# Reading a nanobody interface with ribosomal protein bL21

Target, large ribosomal subunit protein bL21 (Bacteria candidate phyla): MDKNIENKKFAIIKLAGTQLKVFEGKQYEVNKLDGKKGDTLEIKDVLLVSDGENTKLGTPLVEGSKVVLEITSQKKDDKIDVFKYKSKSRYRRSAGHRSLISRVSVKEIV

Starting nanobody: EVQLLESGGGEVQPGGSLRLSCAASGFTLGLSSMSWYRQAPGKQREWVSTIYASGRTEYAESVKGRFTISRDNAKNTLYLQMSSLRAEDTAVYYCAKHTGIYSPGRYEYVTYWGQGTLVTVKP

Here is the predicted structure of the unmutated complex.
Amino acid sequence: MDKNIENKKFAIIKLAGTQLKVFEGKQYEVNKLDGKKGDTLEIKDVLLVSDGENTKLGTPLVEGSKVVLEITSQKKDDKIDVFKYKSKSRYRRSAGHRSLISRVSVKEIV
Amino acid sequence: EVQLLESGGGEVQPGGSLRLSCAASGFTLGLSSMSWYRQAPGKQREWVSTIYASGRTEYAESVKGRFTISRDNAKNTLYLQMSSLRAEDTAVYYCAKHTGIYSPGRYEYVTYWGQGTLVTVKP
């Protein structure tokens, strides 16, 4: 009936100075990470893991857990701000404060 | 713990072929960046090939067209198919797993190495 293969598994991780709720197979933009496109990263700063039925809360970290990411791009904020430079809210006076952004794909929550 | 065990090395004549294997444990190989390196006597270890988690591959110029990196995710095993072997391919070949590790307050780039398997190309 429902053929939906649900992946309810998620984690709350601390990465690049922020906390993120992440799901396997999803992509996220975060502040710049070390590494380059294609690199695999293991995030051991895991605060919570849930499989949809059971939740493990860290004290402060969930021991033995990790989130495996792949870096899919290592770029500055996208160029859309440049296309909107006619808008006053989009005018940038200094490129020195533009965030460097990493895009990551969640490969596995362990 | 991460373990890498290479096999398949041996002696071969010029022009011959060998397939190296690297059995992995302690992690999911198909979700990792994996590489082959080699070290000839008296030389620095050099990069040969990488297969990324995505399945994309890259090769050192000296081996393009002759070597093929591949994996079998069901067996958690990395391969290097070597053909048209030459004397300069003589080396100990190492399997490597590359990963960045983010821990509280710390980032480390870690490479895990196998023990190596010797390939000798003799006239």

The site centres on the target's G38–I43 strand and its flanking loops, where hydrophobic L33, L41 and I43 sit among acidic D34, D39, E42 and D45. The nanobody's CDR3 pairs with this strand through backbone hydrogen bonds, with CDR1 and CDR2 alongside.

All structures and effects on binding here come from computation, not measurement. Numbering is sequential along each chain rather than by an antibody scheme, and residues below are the nanobody's unless marked as the target's.

## S54E/Y109L

S54 in CDR2 grazes target E70, and Y109 in CDR3 grazes target D39. The mutant scores far below the start. It has no reliable pose, though repulsion between E54 and target E70 is a plausible cause.

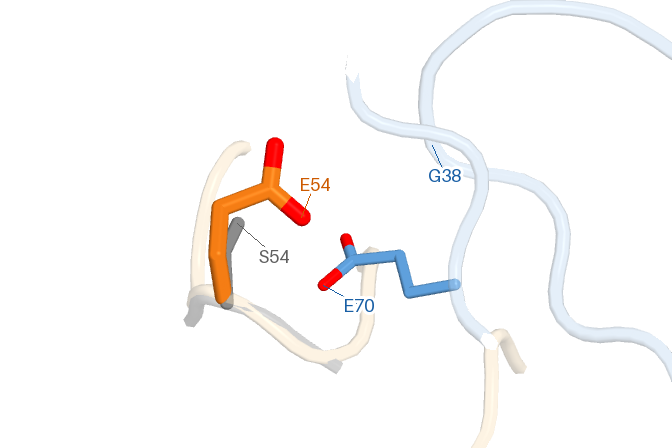
S54E near target G38 and E70, with the old side chain gray, the new one orange and target residues blue. The close-ups each come from a single predicted structure, whose polar contacts are dashed; the text counts only contacts that most of the models share.

## Y52H/Y102F

Y52 in CDR2 rests on target G38. Y102 in CDR3 nestles among target L15, L33, L41 and I43 and hydrogen-bonds to the target's D34 backbone. By the model, this mutant is far less likely to bind than the start. No dependable pose emerges. Losing the Y102 hydroxyl may matter, but so may Y52H.

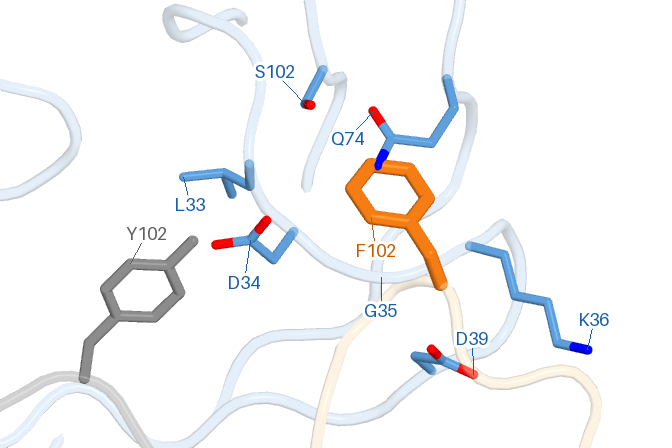
Y102F laid onto the earlier pose, near target L33, D34 and G35.

## H98Y/Y102H

H98 in CDR3 only brushes target T40, while Y102 occupies the hydrophobic patch. The pair is expected to reduce affinity sharply from the start. The pose is uncertain, but a smaller, more polar histidine may suit that patch poorly.

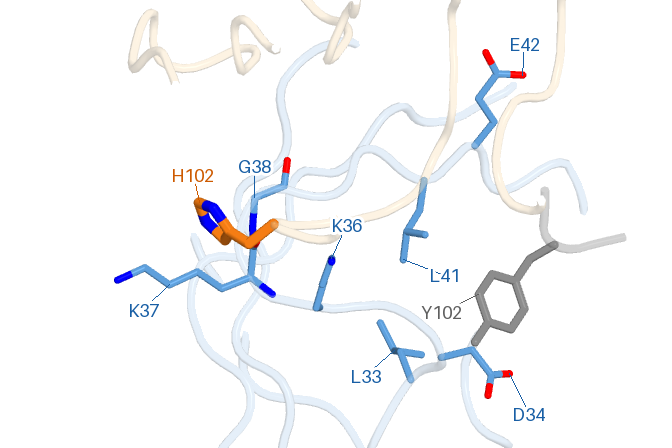
Y102H laid onto the earlier pose, near target L33, D34 and L41.

## T28R/Y107H

T28 in CDR1 just reaches target E108, and Y107 in CDR3 leans on target D34. This mutant scores far below the start. Without a trustworthy pose, the loss cannot be assigned to either mutation.

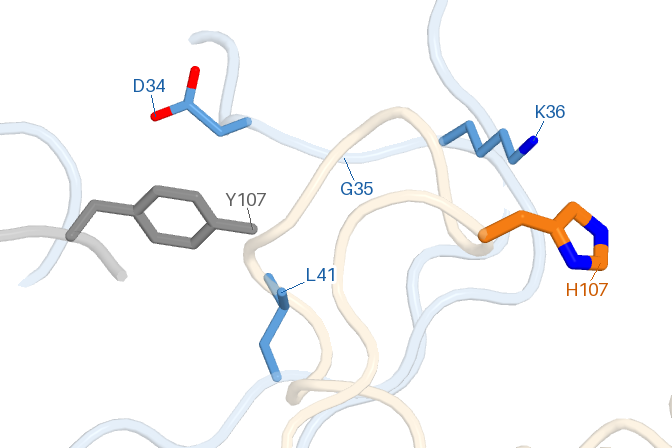
Y107H laid onto the earlier pose, near target D34, G35 and L41.

## S54N/G100A

S54 skims target E70, and G100 in CDR3 pairs with the backbone of target T40 and E42. Modelled binding is much less likely than for the start. The pose is unresolved, leaving no contacts to explain why.

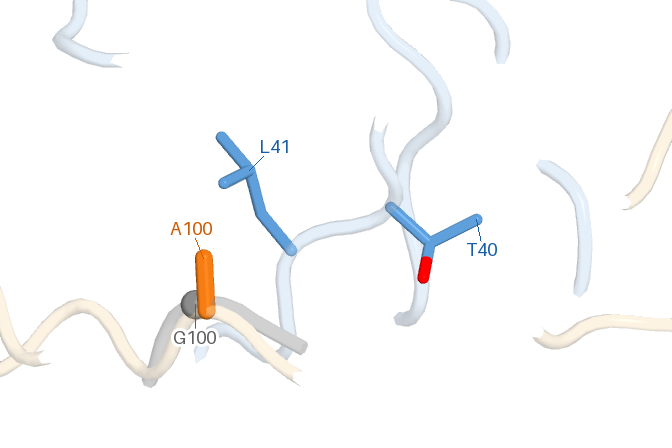
G100A beside target T40 and L41.

## S33I/Y109F

S33 in CDR1 hydrogen-bonds to target G38 and T40, while Y109 lies at the edge of target D39. Predicted affinity falls far below the start's. No convincing pose results; branched isoleucine might crowd the strand, though Y109F could contribute.

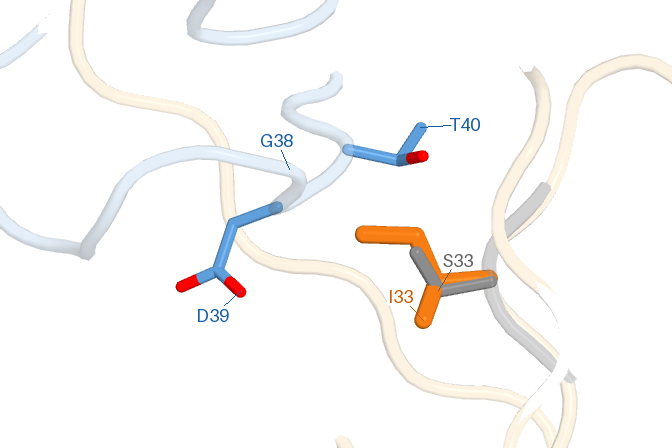
S33I laid onto the earlier pose, beside target G38, D39 and T40.

## Y107I

The Y107 ring lies against target D34. Changing it alone is expected to reduce affinity greatly from the start. The pose is again unreliable, and I suspect isoleucine cannot replace the ring's reach and flat surface.

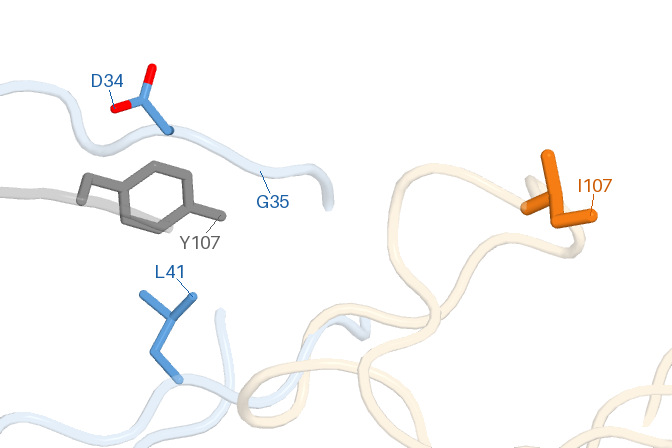
Y107I laid onto the earlier pose, near target D34, G35 and L41.

## L31V/G100I

L31 in CDR1 touches target K107 and E108, and G100 offers only backbone bonds. The mutant scores far above the start, and both mutations carry forward.

V31 keeps the same partners. I100 retains the strand pairing and adds packing against target D39 and L41. Y109 gains a hydrogen bond to the target's G35 backbone, while S33 loses its bond to target G38. The added packing is the likeliest benefit, and alanine may have been too short to supply it, but neither substitution is tested alone.

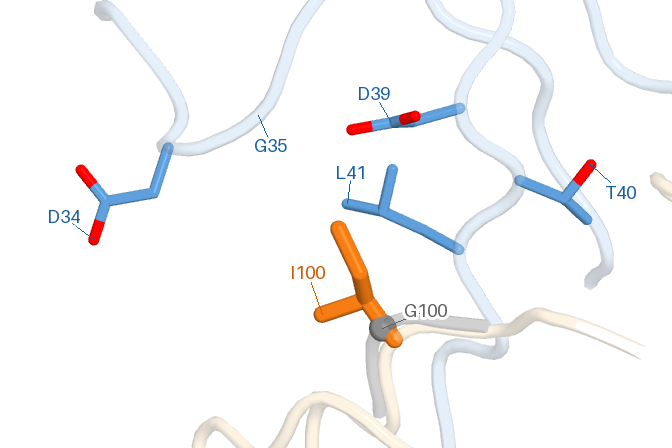
G100I beside target D39, T40 and L41.

## Y52H/I100L

Y52 covers target G38, and I100 spans target D39 and L41. Against the best design so far, a large drop in affinity is predicted. H52 adds a hydrogen bond to the target's G38 backbone, but L100 loses target D39. Shape may therefore matter at 100 beyond hydrophobicity, although Y52H could share the blame.

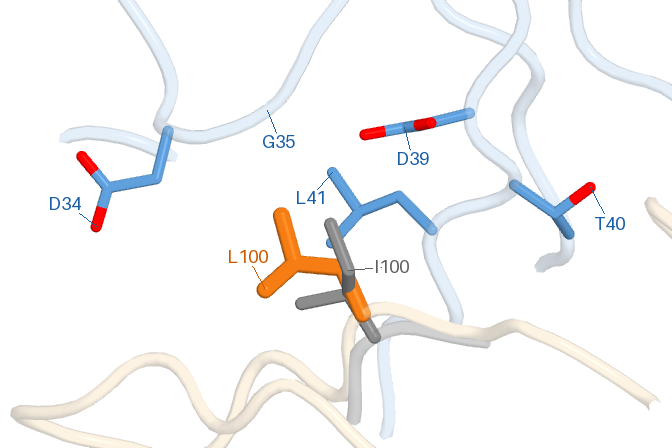
I100L beside target D39, T40 and L41.

## R56H/Y107F

R56 in CDR2 hardly reaches target K37 and G38. Y107 now both rests on target D34 and bonds to its backbone. The mutant scores about level with the best design so far and is not kept.

H56 has no stable contact, and F107 keeps the packing without the hydrogen bond. Alongside the histidine and isoleucine mutants, this suggests that a six-membered ring matters more than its hydroxyl.

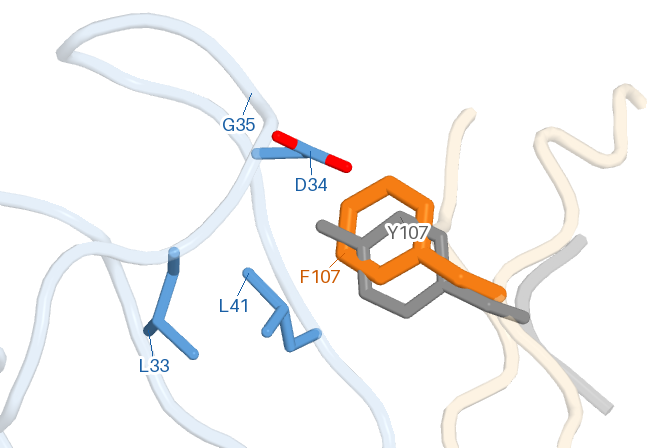
Y107F near target L33, D34 and L41.

## T57I/T99V

T57 in CDR2 makes no lasting contact. T99 in CDR3 bonds to the target's T40 backbone and touches target E42. The pair is expected to enhance affinity over the best design so far, and both are kept.

I57 stays off the interface, while V99 packs against target T40, L41 and E42. Y107 and Y109 gain hydrogen bonds to target D34. Valine has threonine's shape without a hydroxyl to desolvate, which may favor packing here.

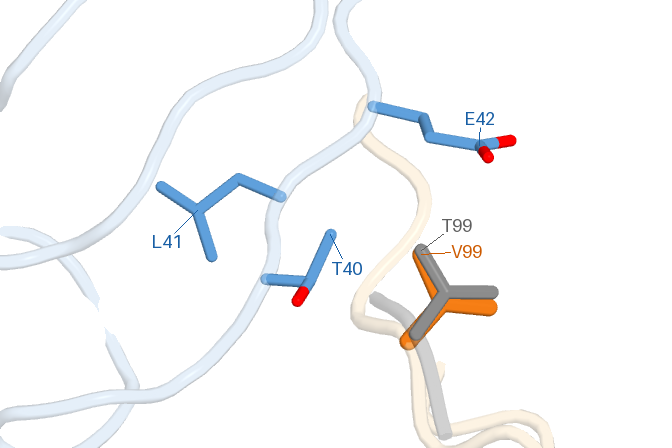
T99V along target T40, L41 and E42.

## G26Y/S54K

G26 in CDR1 has no regular partner, and S54 lightly touches target E70 and K107. By the model, binding is far less likely than for the best design so far.

Y26 finds no partner either, and K54 bonds to target E70 through its own backbone, forming no salt bridge. The pose shifts and, despite new hydrogen bonds, Y102 loses target L33, D34 and L41, which may explain the drop.

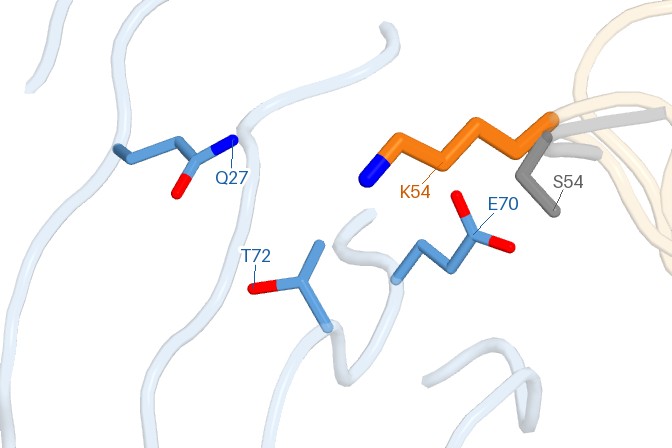
S54K near target Q27, E70 and T72, with the old binder laid onto the new pose.

## Y52K/A53H

Y52 sits on target G38, and its neighbor A53 on target K107. This mutant scores far below the best design so far.

K52 forms a salt bridge with target D39, and H53 hydrogen-bonds to target E70. However, the nanobody moves, breaking the bonds from S33 to target T40 and from Y102 to target D34. The new polar pairs apparently cannot offset the disturbed fit.

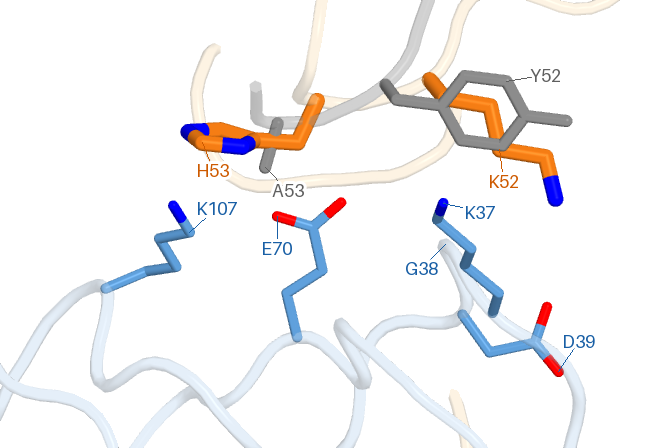
Y52K/A53H near target G38, D39, E70 and K107.

## P104G

P104 in CDR3 presses against target D45 and L61. The model makes this mutant more likely to bind than the best design so far, so it carries forward.

The G104 backbone hydrogen-bonds to target D45. Y102 now touches that residue too and bonds to the target's A16 backbone, while V99 loses target T40 and L41. Glycine supplies the backbone NH and flexibility that proline lacks, probably letting the loop resettle.

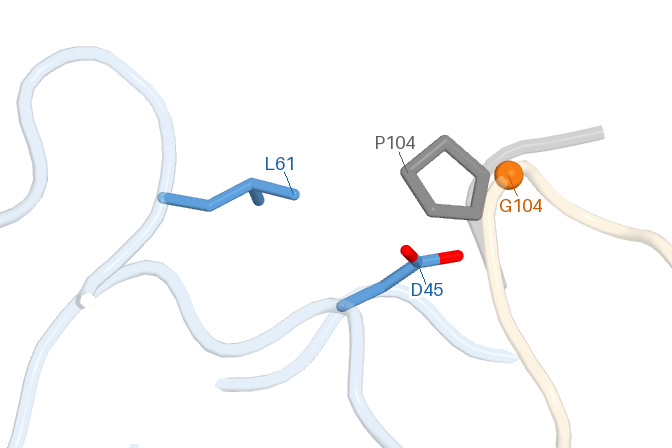
P104G beside target D45 and L61.

## K97N/Y102V

K97 in CDR3 forms a salt bridge with target E42 but lies near the like charge of target K66. The Y102 side chain meets target L15, A16, I43 and D45. Predicted affinity is essentially unchanged, and the best design so far stays.

N97 loses contact, while V102 keeps the backbone pairing and packs against target L41 and I43. Relief of repulsion may offset the lost salt bridge, and tyrosine seems dispensable at 102 in this background.

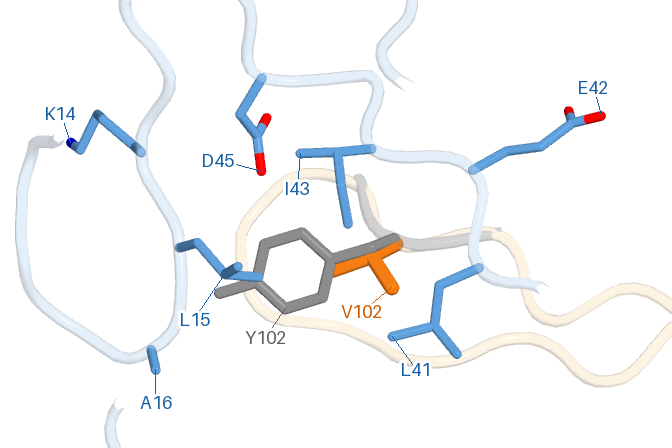
Y102V among target L15, A16, L41 and I43.

## V31W/Y102H

V31 contacts target K107 and E108, and Y102 reaches from target I43 to the target's A16 backbone. The mutant scores below the best design so far.

W31 keeps both partners and adds a backbone bond to target T40. H102 retains the strand pairing but loses target A16 and D45. Its polarity may suit the patch less well than valine, though tryptophan's bulk could also be costly.

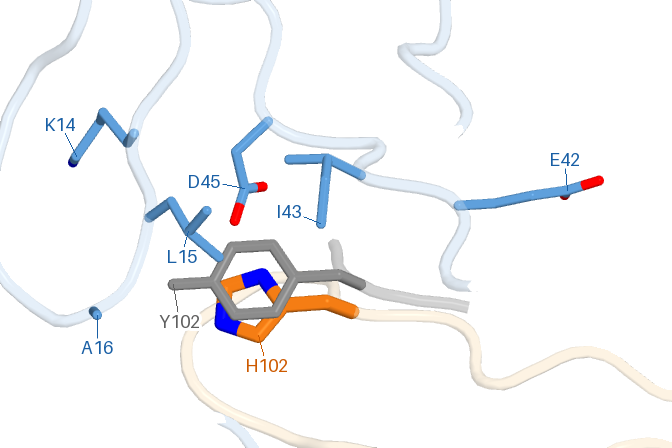
Y102H near target L15, A16 and I43, with the old binder laid onto the new pose.

## L31V/T57I/T99V/G100I/P104G

The best design overall scores far above the start: EVQLLESGGGEVQPGGSLRLSCAASGFTLGVSSMSWYRQAPGKQREWVSTIYASGRIEYAESVKGRFTISRDNAKNTLYLQMSSLRAEDTAVYYCAKHVIIYSGGRYEYVTYWGQGTLVTVKP

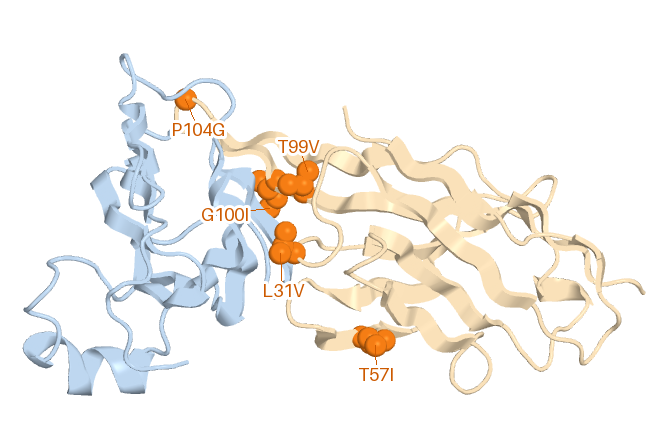
The final complex, with the target pale blue, the nanobody pale orange and the mutated side chains as orange spheres.

## What this target wants

The predictions favor a CDR3 whose backbone at 100 and 102 pairs with target T40, E42 and K44, reinforced by nonpolar side chains. That means valine at 99 and isoleucine at 100, each tested only with a partner mutation, and tyrosine or possibly valine at 102. They also favor glycine over proline at 104, and tyrosine or phenylalanine at 107 against target D34.

Around that core, the preferred design has V31 on target K107 and E108, Y52 on target G38, and small A53 and S54 beside target E70. Every mutant altering 52 or 54 scores far lower, though always with a second change. The predictions also discourage histidine at 102, isoleucine at 107, and charge pairs gained at the cost of the overall fit.